Mutating a nanobody against a pyridoxamine 5'-phosphate oxidase domain protein

The target was a pyridoxamine 5'-phosphate oxidase N-terminal domain-containing protein from the Terrabacteria group.

Target sequence: MNDVVKFLSENPVQYLATVGRDGKAKCRPFMFCFEKDGRLWFCTNNQKEVYADMQNNPYIEVCVSNAGFAWIRLNDKAVFENNMEVKQACLDNPIVKQQYQSADNPIFEVFYLVEGNATIADFSGNPPRQFEL

Starting nanobody, numbered sequentially along the chain: QVQLQESGGGLVQAGGSLRLSCAASGSSSWIYIMDWDRQAPGKQRELVATIYGRFSKDYADSVKGRFTISRDNAKNTVYLQMNSLKPEDTAVYYCNARVLGFGLRRGDYWGQGTQVTVSS

The two are predicted to dock like this:
């Protein structure tokens, strides 16, 4: 968990892939919020295509690389939860604050990842490091 | 731009405690990570503690269990509580803000440092 959290926290602008409602892969930039209570938290706007995709099929992948050309892949299931404490903490990020203003904004959604795994890989020739979430 | 101001350093006897503060100003949107580093005379700067947002914290082995990093969300201030101080903790302590960009690089914004001196 610590190495995964560290990688995600140090590279917070990431890419999140969904299965589209048309059955095709979709991907967009996405920000990691934080780890809290052993859960990896993200937020989104319930009017976006990414939200509709996850409501239809909750299995996603998050990917990001660092400046050293290592990368992480999270292949997981998204679970949405109306969690006011998590929403308040997400609003510490001014980009999030500007979009939603308050945690009770009805379009503001947070979710965490379950049932998944993470891999960290690079070009060292060593096998990828595996983590269960 | 982010500006950082450390405070709380001083002279303390071994076994004592100090609390360092790092106040951030000028930032509006993207300070994600705050670090405390230290540099003793004639040595390289070393990472002491990191806070990732509100919750996740990491420490150098040499200070684990004695130092605690924390953040006051209302004051945009990060603290380093240093307990059970040893003469080898003597150094200038610097805070650093890591901003969004190419992997949140260390050294983007540094304070001027605060001296901590631990006498035996």
């Amino acid at each position: 968990m610590n190495d995964v959290v560290k990688f995600l926290s140090e590279n917070p602008v990431q890419y999140l892939a969904t299965v589209g409602r048309d059955g095709k892969a979709k991907c967009r930039p996405f920000m990691f919020c934080f780890e809290k209570d052993g859960r990896l938290w993200f937020c989104t706007n319930n009017q976006k295509e990414v939200y509709a995709d996850m409501q239809n099929n909750p299995y996603i992948e998050v990917c990001v690389s660092n400046a050293g050309f290592a990368w992480i892949r999270l292949n997981d299931k998204a679970v949405f939860e109306n969690n006011m404490e998590v929403k308040q903490a997400c609003l510490d990020n001014p980009i999030v604050k500007q979009q939603y203003q308050s945690a009770d904004n009805p379009i503001f959604e947070v979710f965490y990842l379950v049932e998944g795994n993470a891999t960290i890989a690079d070009f060292s020739g060593n096998p990828p490091r595996q983590f269960e979430l | 731009q982010v500006q950082l101001q450390e405070s709380g350093g001083g002279l303390v006897q071994a076994g004592g405690s100090l609390r360092l503060s790092c106040a951030a100003s000028g930032s509006s949107s993207w300070i994600y990570i705050m670090d405390w580093d230290r540099q003793a005379p004639g040595k390289q700067r070393e990472l002491v503690a990191t806070i990732y947002g509100r919750f996740s914290k990491d420490y150098a082995d040499s200070v684990k269990g004695r130092f605690t990093i924390s953040r006051d969300n209302a004051k945009n201030t990060v603290y380093l509580q240093m307990n059970s101080l040893k003469p080898e903790d003597t150094a200038v302590y610097y805070c650093n803000a890591r901003v969004l960009g190419f992997g949140l690089r260390r050294g983007d914004y540094w304070g001027q440092g605060t001296q901590v001196t631990v006498s035996s």

All structures and binding effects described here were computed, not measured.

1. The first step applied Tyr52→Lys + Leu100→Phe + Leu104→Tyr to the starting nanobody, the initial reference. Tyr52 in CDR2 lay against the target's helical Ser9 and Glu10, hydrogen bonding to the latter, while both CDR3 leucines touched target Pro12. The result was a large predicted loss, with no reliable binding pose. Removing one ring while crowding two others near the proline may have spoiled the fit.

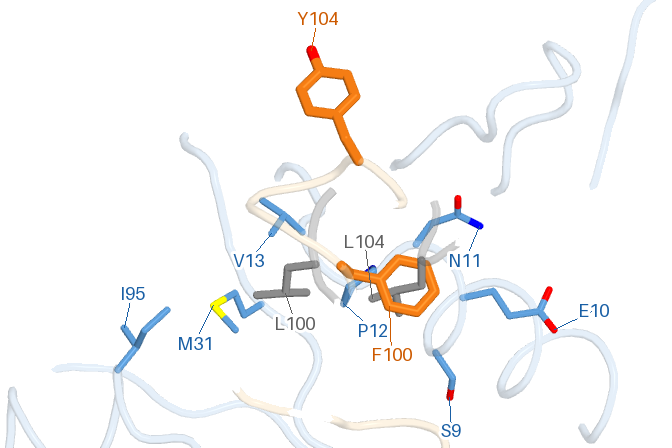
Leu100→Phe and Leu104→Tyr near target Glu10, Pro12 and Val13, with old side chains gray, new ones orange and target residues blue. These views use one predicted model apiece and draw its polar contacts as dashes; the text follows the consensus of the predictions, so the two can differ.

2. Ile33→Tyr + Tyr52→Phe + Phe55→Tyr involved two binder residues touching target Glu10, and Phe55 in CDR2, which rested on the target's strand residues Phe34 and Lys36 and helical Ala89. The set was predicted to be severely damaging. The nanobody could not be placed with confidence; losing the Tyr52 hydroxyl and adding bulk at CDR1 position 33 were both plausible causes.

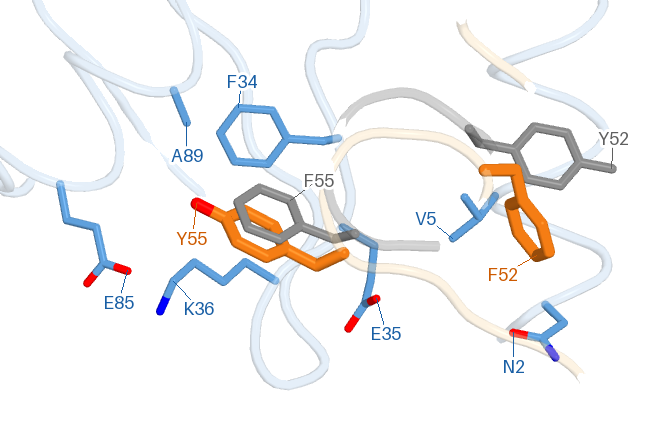
Phe55→Tyr and Tyr52→Phe with target Val5, Phe34, Lys36 and Ala89.

3. Leu104→Gln, made alone, replaced a leucine that touched target Pro12. This gave a predicted gain and became the reference. Gln104 made no lasting contact, but the binder's Phe102 now met target Pro12 and Met31. A polar residue at 104 probably let CDR3 settle with its aromatic ring on that nonpolar patch.

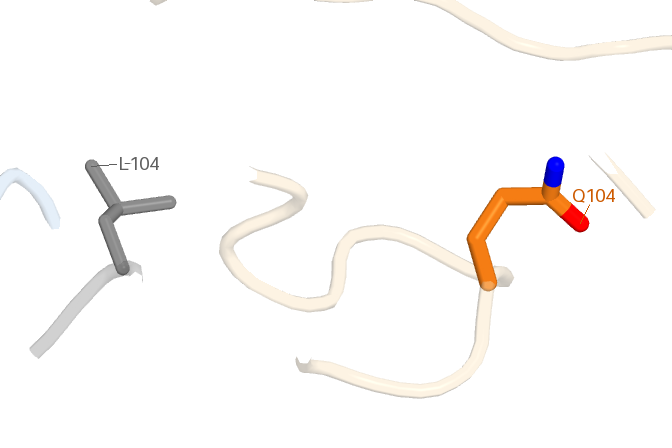
Leu104→Gln, with the old binder laid onto the new pose and no target residue close enough to draw.

4. Next came Tyr32→Asn + Arg54→Ser + Arg98→Asn. Tyr32 in CDR1 touched target Ser9 and hydrogen bonded to the Cys33 backbone. Arg54 lay on target Ala89 and formed a salt bridge with Asp92, as Arg98 in CDR3 did with Glu10. A large predicted loss followed. The pose shifted: Asn32 bonded to the target's Ser9 backbone, Ser54 only grazed Asp92, and Asn98 held nothing. Short neutral side chains presumably could not replace the arginines' reach and charge.

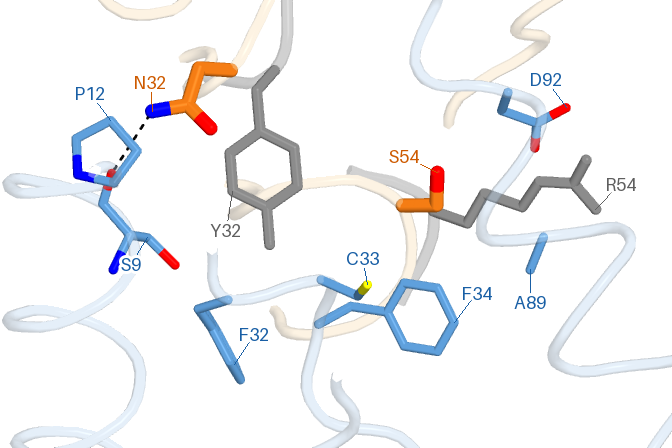
Tyr32→Asn and Arg54→Ser with target Ser9, Cys33, Ala89 and Asp92.

5. Tyr52→Ser + Leu100→Phe + Phe102→Asn altered the binder's contacts with target Ser9 and Glu10, with Pro12, and with the patch of Pro12, Val13, Met31 and Ile95 under Phe102. It was predicted to be highly damaging. No dependable pose emerged, perhaps because small polar residues left too much of the former ring-covered surface bare.

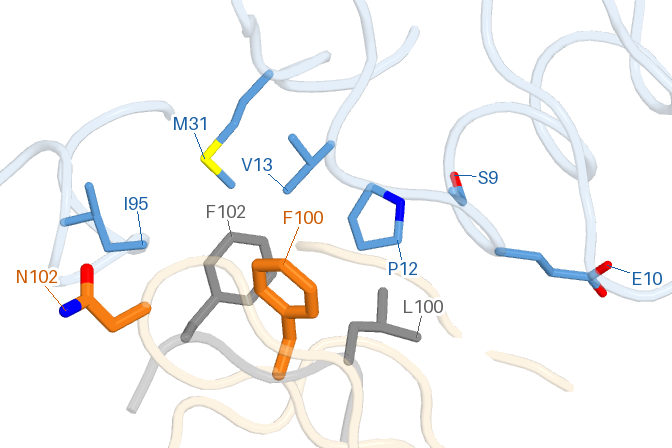
Leu100→Phe and Phe102→Asn with target Pro12, Val13, Met31 and Ile95.

6. In Tyr32→Phe + Phe55→His + Ser56→Leu, the original residues had bonded to the target's Cys33 backbone, covered Phe34, Lys36 and Ala89, and bonded to Glu35, respectively. The predicted loss was again large, and the binding pose was uncertain. Two hydroxyls were gone and the ring at 55 was more polar, any of which could have loosened the hold on this strand.

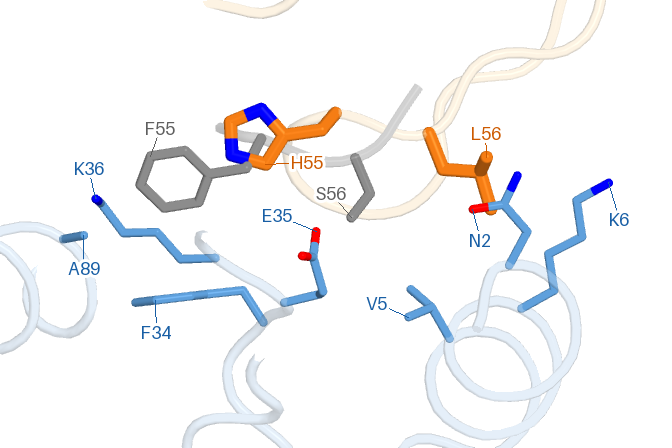
Phe55→His and Ser56→Leu with target Phe34, Glu35, Lys36 and Ala89.

7. Tyr32→Arg + Leu100→Ser + Phe102→Tyr changed the tyrosine beside target Ser9 and Cys33, along with both CDR3 residues covering Pro12. This was predicted to be damaging. Arg32 reached target Pro12 and bonded to the Ser9 backbone, but neither Ser100 nor Tyr102 stayed in contact. The nonpolar patch seemed poorly suited to their hydroxyls.

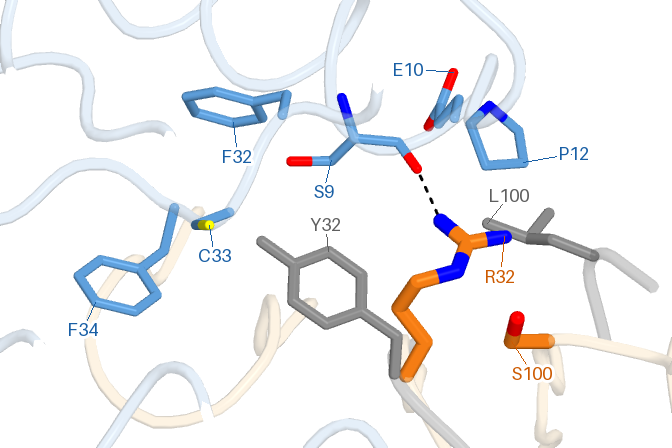
Tyr32→Arg and Leu100→Ser with target Ser9, Pro12 and Cys33.

8. Tyr32→Ile + Arg54→His + Leu100→Arg replaced the binder's partners for the target's Cys33 backbone, Asp92 and Pro12. The combination brought a predicted loss. His54 touched target Phe34 and hydrogen bonded to Asp92 and the Ala89 backbone, and Arg100 still met Pro12. Ile32, however, only brushed target Ser9, and the binder's Tyr52 and Trp30 lost their hydrogen bonds. The histidine's new bonds apparently did not repay those losses and the missing salt bridge.

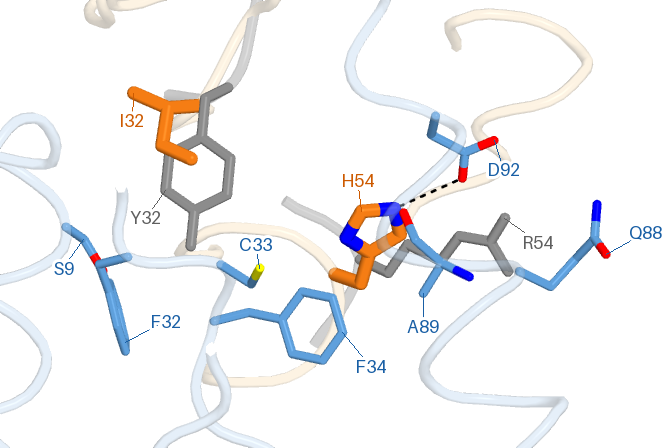
Arg54→His and Tyr32→Ile with target Ser9, Phe34, Ala89 and Asp92.

9. Phe55→Gln exchanged only the ring lying on target Phe34, Lys36 and Ala89. A large predicted loss resulted, leaving no trustworthy pose. That implicated the ring directly: a flexible amide probably could not match its broad contact with a phenyl group, a methyl group and the lysine's aliphatic stem.

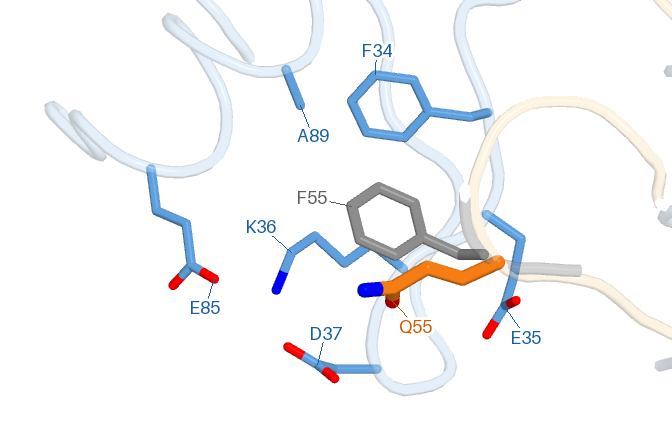
Phe55→Gln with target Phe34, Lys36 and Ala89.

10. Trp30→Phe + Tyr32→Phe + Ser56→Gly removed hydrogen-bonding groups directed at the target's Asp92 backbone, Cys33 backbone and Glu35. Trp30, in CDR1, also lay along target Asp92, Asn93 and Pro94. The mutations were predicted to be damaging. Phe30 kept target Asn93 and Pro94, Phe32 moved to Pro12, and Gly56 skimmed Met1, while the binder's Phe102 left Pro12 and Met31. The lost bonds and weaker CDR3 contact may both have contributed.

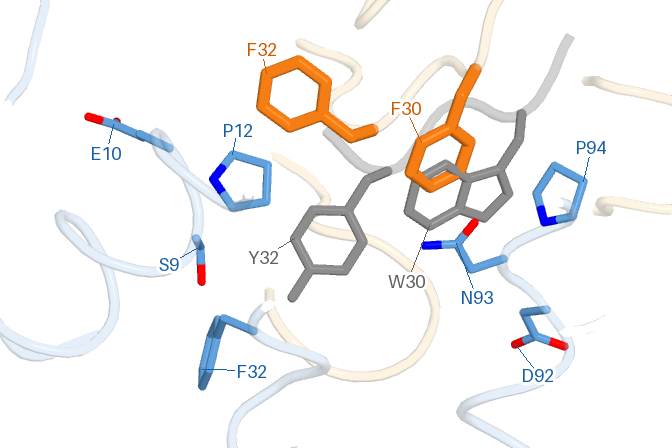
Trp30→Phe and Tyr32→Phe with target Pro12, Asp92, Asn93 and Pro94.

11. With Tyr52→Arg + Arg98→Leu + Phe102→Ile, both polar partners of target Glu10 changed, as did the ring on the Pro12 patch. The outcome was a large predicted loss. Arg52 touched target Lys6 instead, Leu98 met Glu10 without a charge to offer, and Ile102 kept only Pro12 and Ile95. Leaving the glutamate unpaired while bringing like charges together probably hurt.

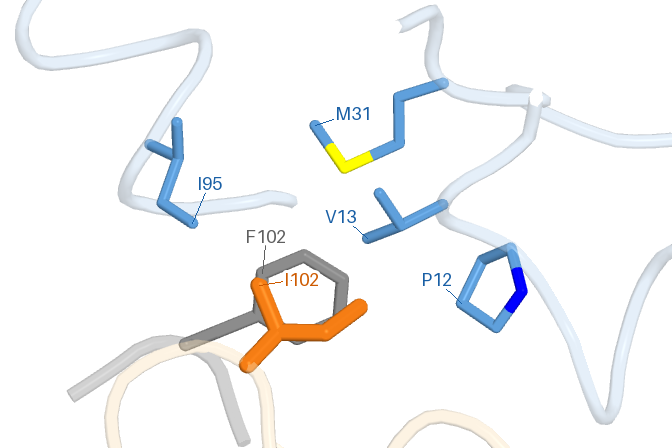
Phe102→Ile with target Pro12, Val13, Met31 and Ile95.

12. Phe55→Tyr, on its own, added a hydroxyl to the ring against target Phe34, Lys36 and Ala89. It was predicted to be damaging. Tyr55 kept the same neighbors and gained no hydrogen bond, while the binder's Tyr52 lost its close contact with target Glu10. A small displacement of CDR2 may have been responsible.

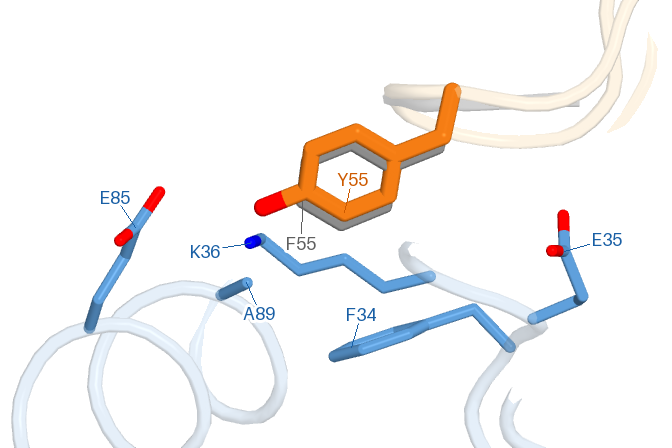
Phe55→Tyr with target Phe34, Lys36, Glu85 and Ala89.

13. Gly53→Ser + Phe55→Tyr + Arg106→Gln combined that same ring mutation with changes in CDR2 and CDR3, where neither Gly53 nor Arg106 had a stable target contact. Together they were predicted to be advantageous, and this became the reference. Tyr55 kept its neighbors, Ser53 grazed target Phe34, and Gln106 stayed free. In CDR1, Trp30 left target Asp92 and gained Pro12 and Met31, while Tyr32 moved from Ser9 to Pro12. Better burial of the nonpolar patch may explain the gain. Since Tyr55 alone was unfavorable, it evidently depended on one or both companion mutations.

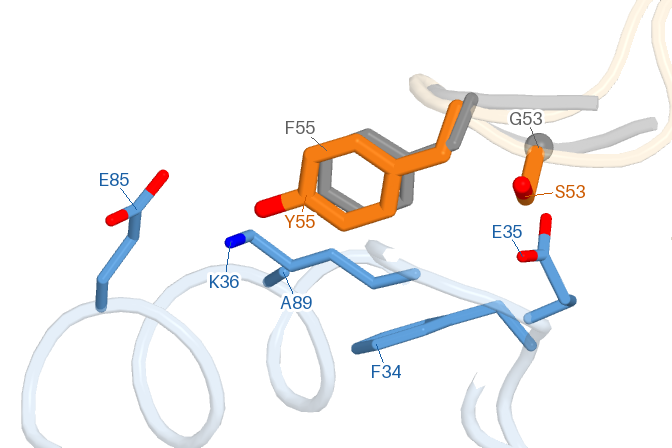
Phe55→Tyr and Gly53→Ser with target Phe34, Lys36 and Ala89.

14. Ser29→Leu enlarged a CDR1 residue that only just reached target Pro94. The predicted loss was large. Leu29 found no steady partner, the binder's Trp30 returned to target Asp92 from Pro12 and Met31, and Tyr32 also left Pro12. A restored salt bridge from Arg98 to target Glu10 did not compensate. The serine probably mattered through the loop shape it allowed.

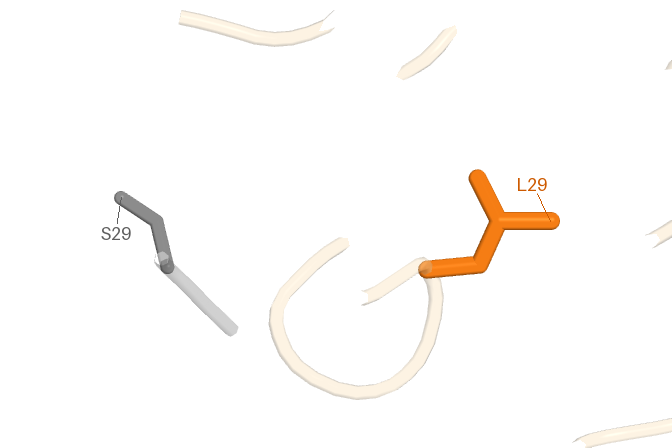
Ser29→Leu, with the old binder laid onto the new pose and no target residue near enough to show.

15. Tyr52→Leu + Asp58→Gly + Arg98→Ser came next. Tyr52 now rested on target Met1 and Ser9, while Asp58 in CDR2 and Arg98 made only glancing contact with Met1 and Glu10, respectively. This was predicted to be strongly damaging, and no convincing pose remained. The missing ring, a more flexible CDR2 or lost attraction to the glutamate could each have played a part.

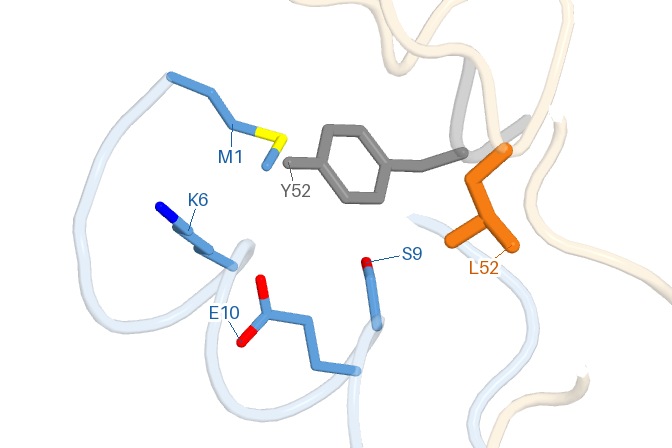
Tyr52→Leu, with the variant laid onto the earlier design's pose beside target Met1, Lys6, Ser9 and Glu10.

16. Trp30→Gln + Tyr52→Val + Leu100→Ile replaced the indole spanning target Pro12, Met31, Asn93, Pro94 and Ile95, and the residues on Met1, Ser9 and Pro12. It produced a large predicted loss. Val52 and Ile100 retained their predecessors' partners, but Gln30 made no stable contact. Uncovering the patch beneath the indole was the likeliest cause, though it was not tested alone.

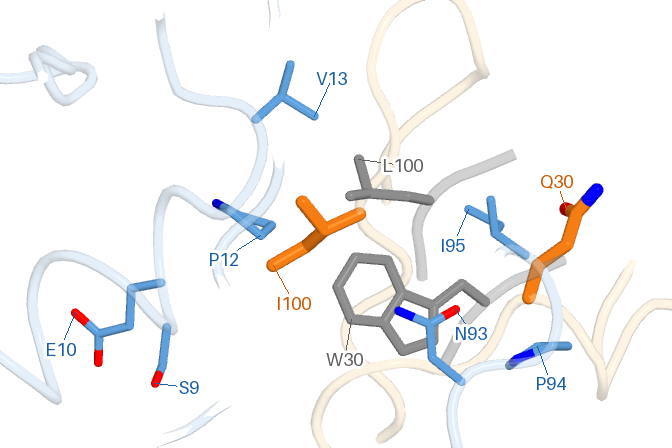
Trp30→Gln and Leu100→Ile with target Pro12, Asn93, Pro94 and Ile95.

17. Trp30→Phe + Ser56→Asn + Gln106→Arg changed the same indole, a serine loosely touching target Met1, Val5 and Glu35, and a glutamine with no steady partner. This gave a predicted gain and became the reference. Phe30 kept the indole's partners except Pro12. Asn56 lay against target Met1 and Glu35 and bonded to the Glu35 backbone, the restored Arg106 bonded to Asn11, and the binder's Leu100 and Gln104 met Val13. Unlike step 10, this retained Tyr32 and a polar side chain at 56. New hydrogen bonds around a preserved aromatic contact plausibly helped, but no mutation could be credited individually.

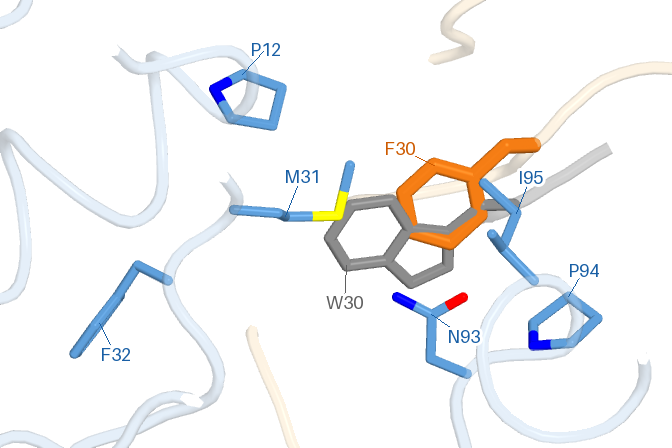
Trp30→Phe with target Pro12, Met31, Asn93, Pro94 and Ile95.

The design from step 17 was the best overall, with a confidently modelled interface and a large predicted gain over the start. It carried Trp30→Phe + Gly53→Ser + Phe55→Tyr + Ser56→Asn + Leu104→Gln.

Final nanobody: QVQLQESGGGLVQAGGSLRLSCAASGSSSFIYIMDWDRQAPGKQRELVATIYSRYNKDYADSVKGRFTISRDNAKNTVYLQMNSLKPEDTAVYYCNARVLGFGQRRGDYWGQGTQVTVSS

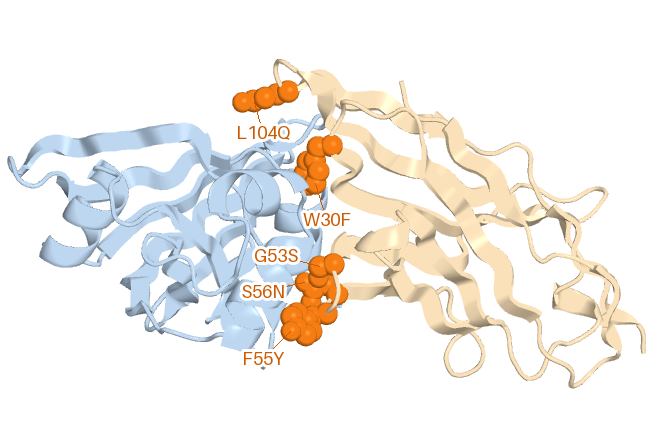
The final complex, with the target pale blue, the binder pale orange and side chains that differ from the start as orange spheres.

Against this target, the predictions favored aromatic cover of two largely nonpolar surfaces: Trp or Phe at binder position 30 over target Met31, Pro94 and Ile95, and a ring at 55 over Phe34, Lys36 and Ala89. Phe suited 55, whereas Tyr was favored only after Ser53 and Gln106 arrived with it. Around these rings, the favored design used Arg54 to pair with target Asp92, Asn56 to bond to the Glu35 backbone, and Arg106 to reach Asn11. The predictions preferred Gln to Leu at binder position 104, and Ser to Leu at 29.

They also favored keeping the binder's Tyr32 and Tyr52 beside the target's first helix, Leu100 near Pro12 and Val13, and Arg98 and Phe102, although these last two were not steady contacts in the final model. Every replacement at those positions came in a predicted loss, but always alongside other mutations. The clearest things to avoid were glutamine in place of an interface ring and bulk that could reshape CDR1.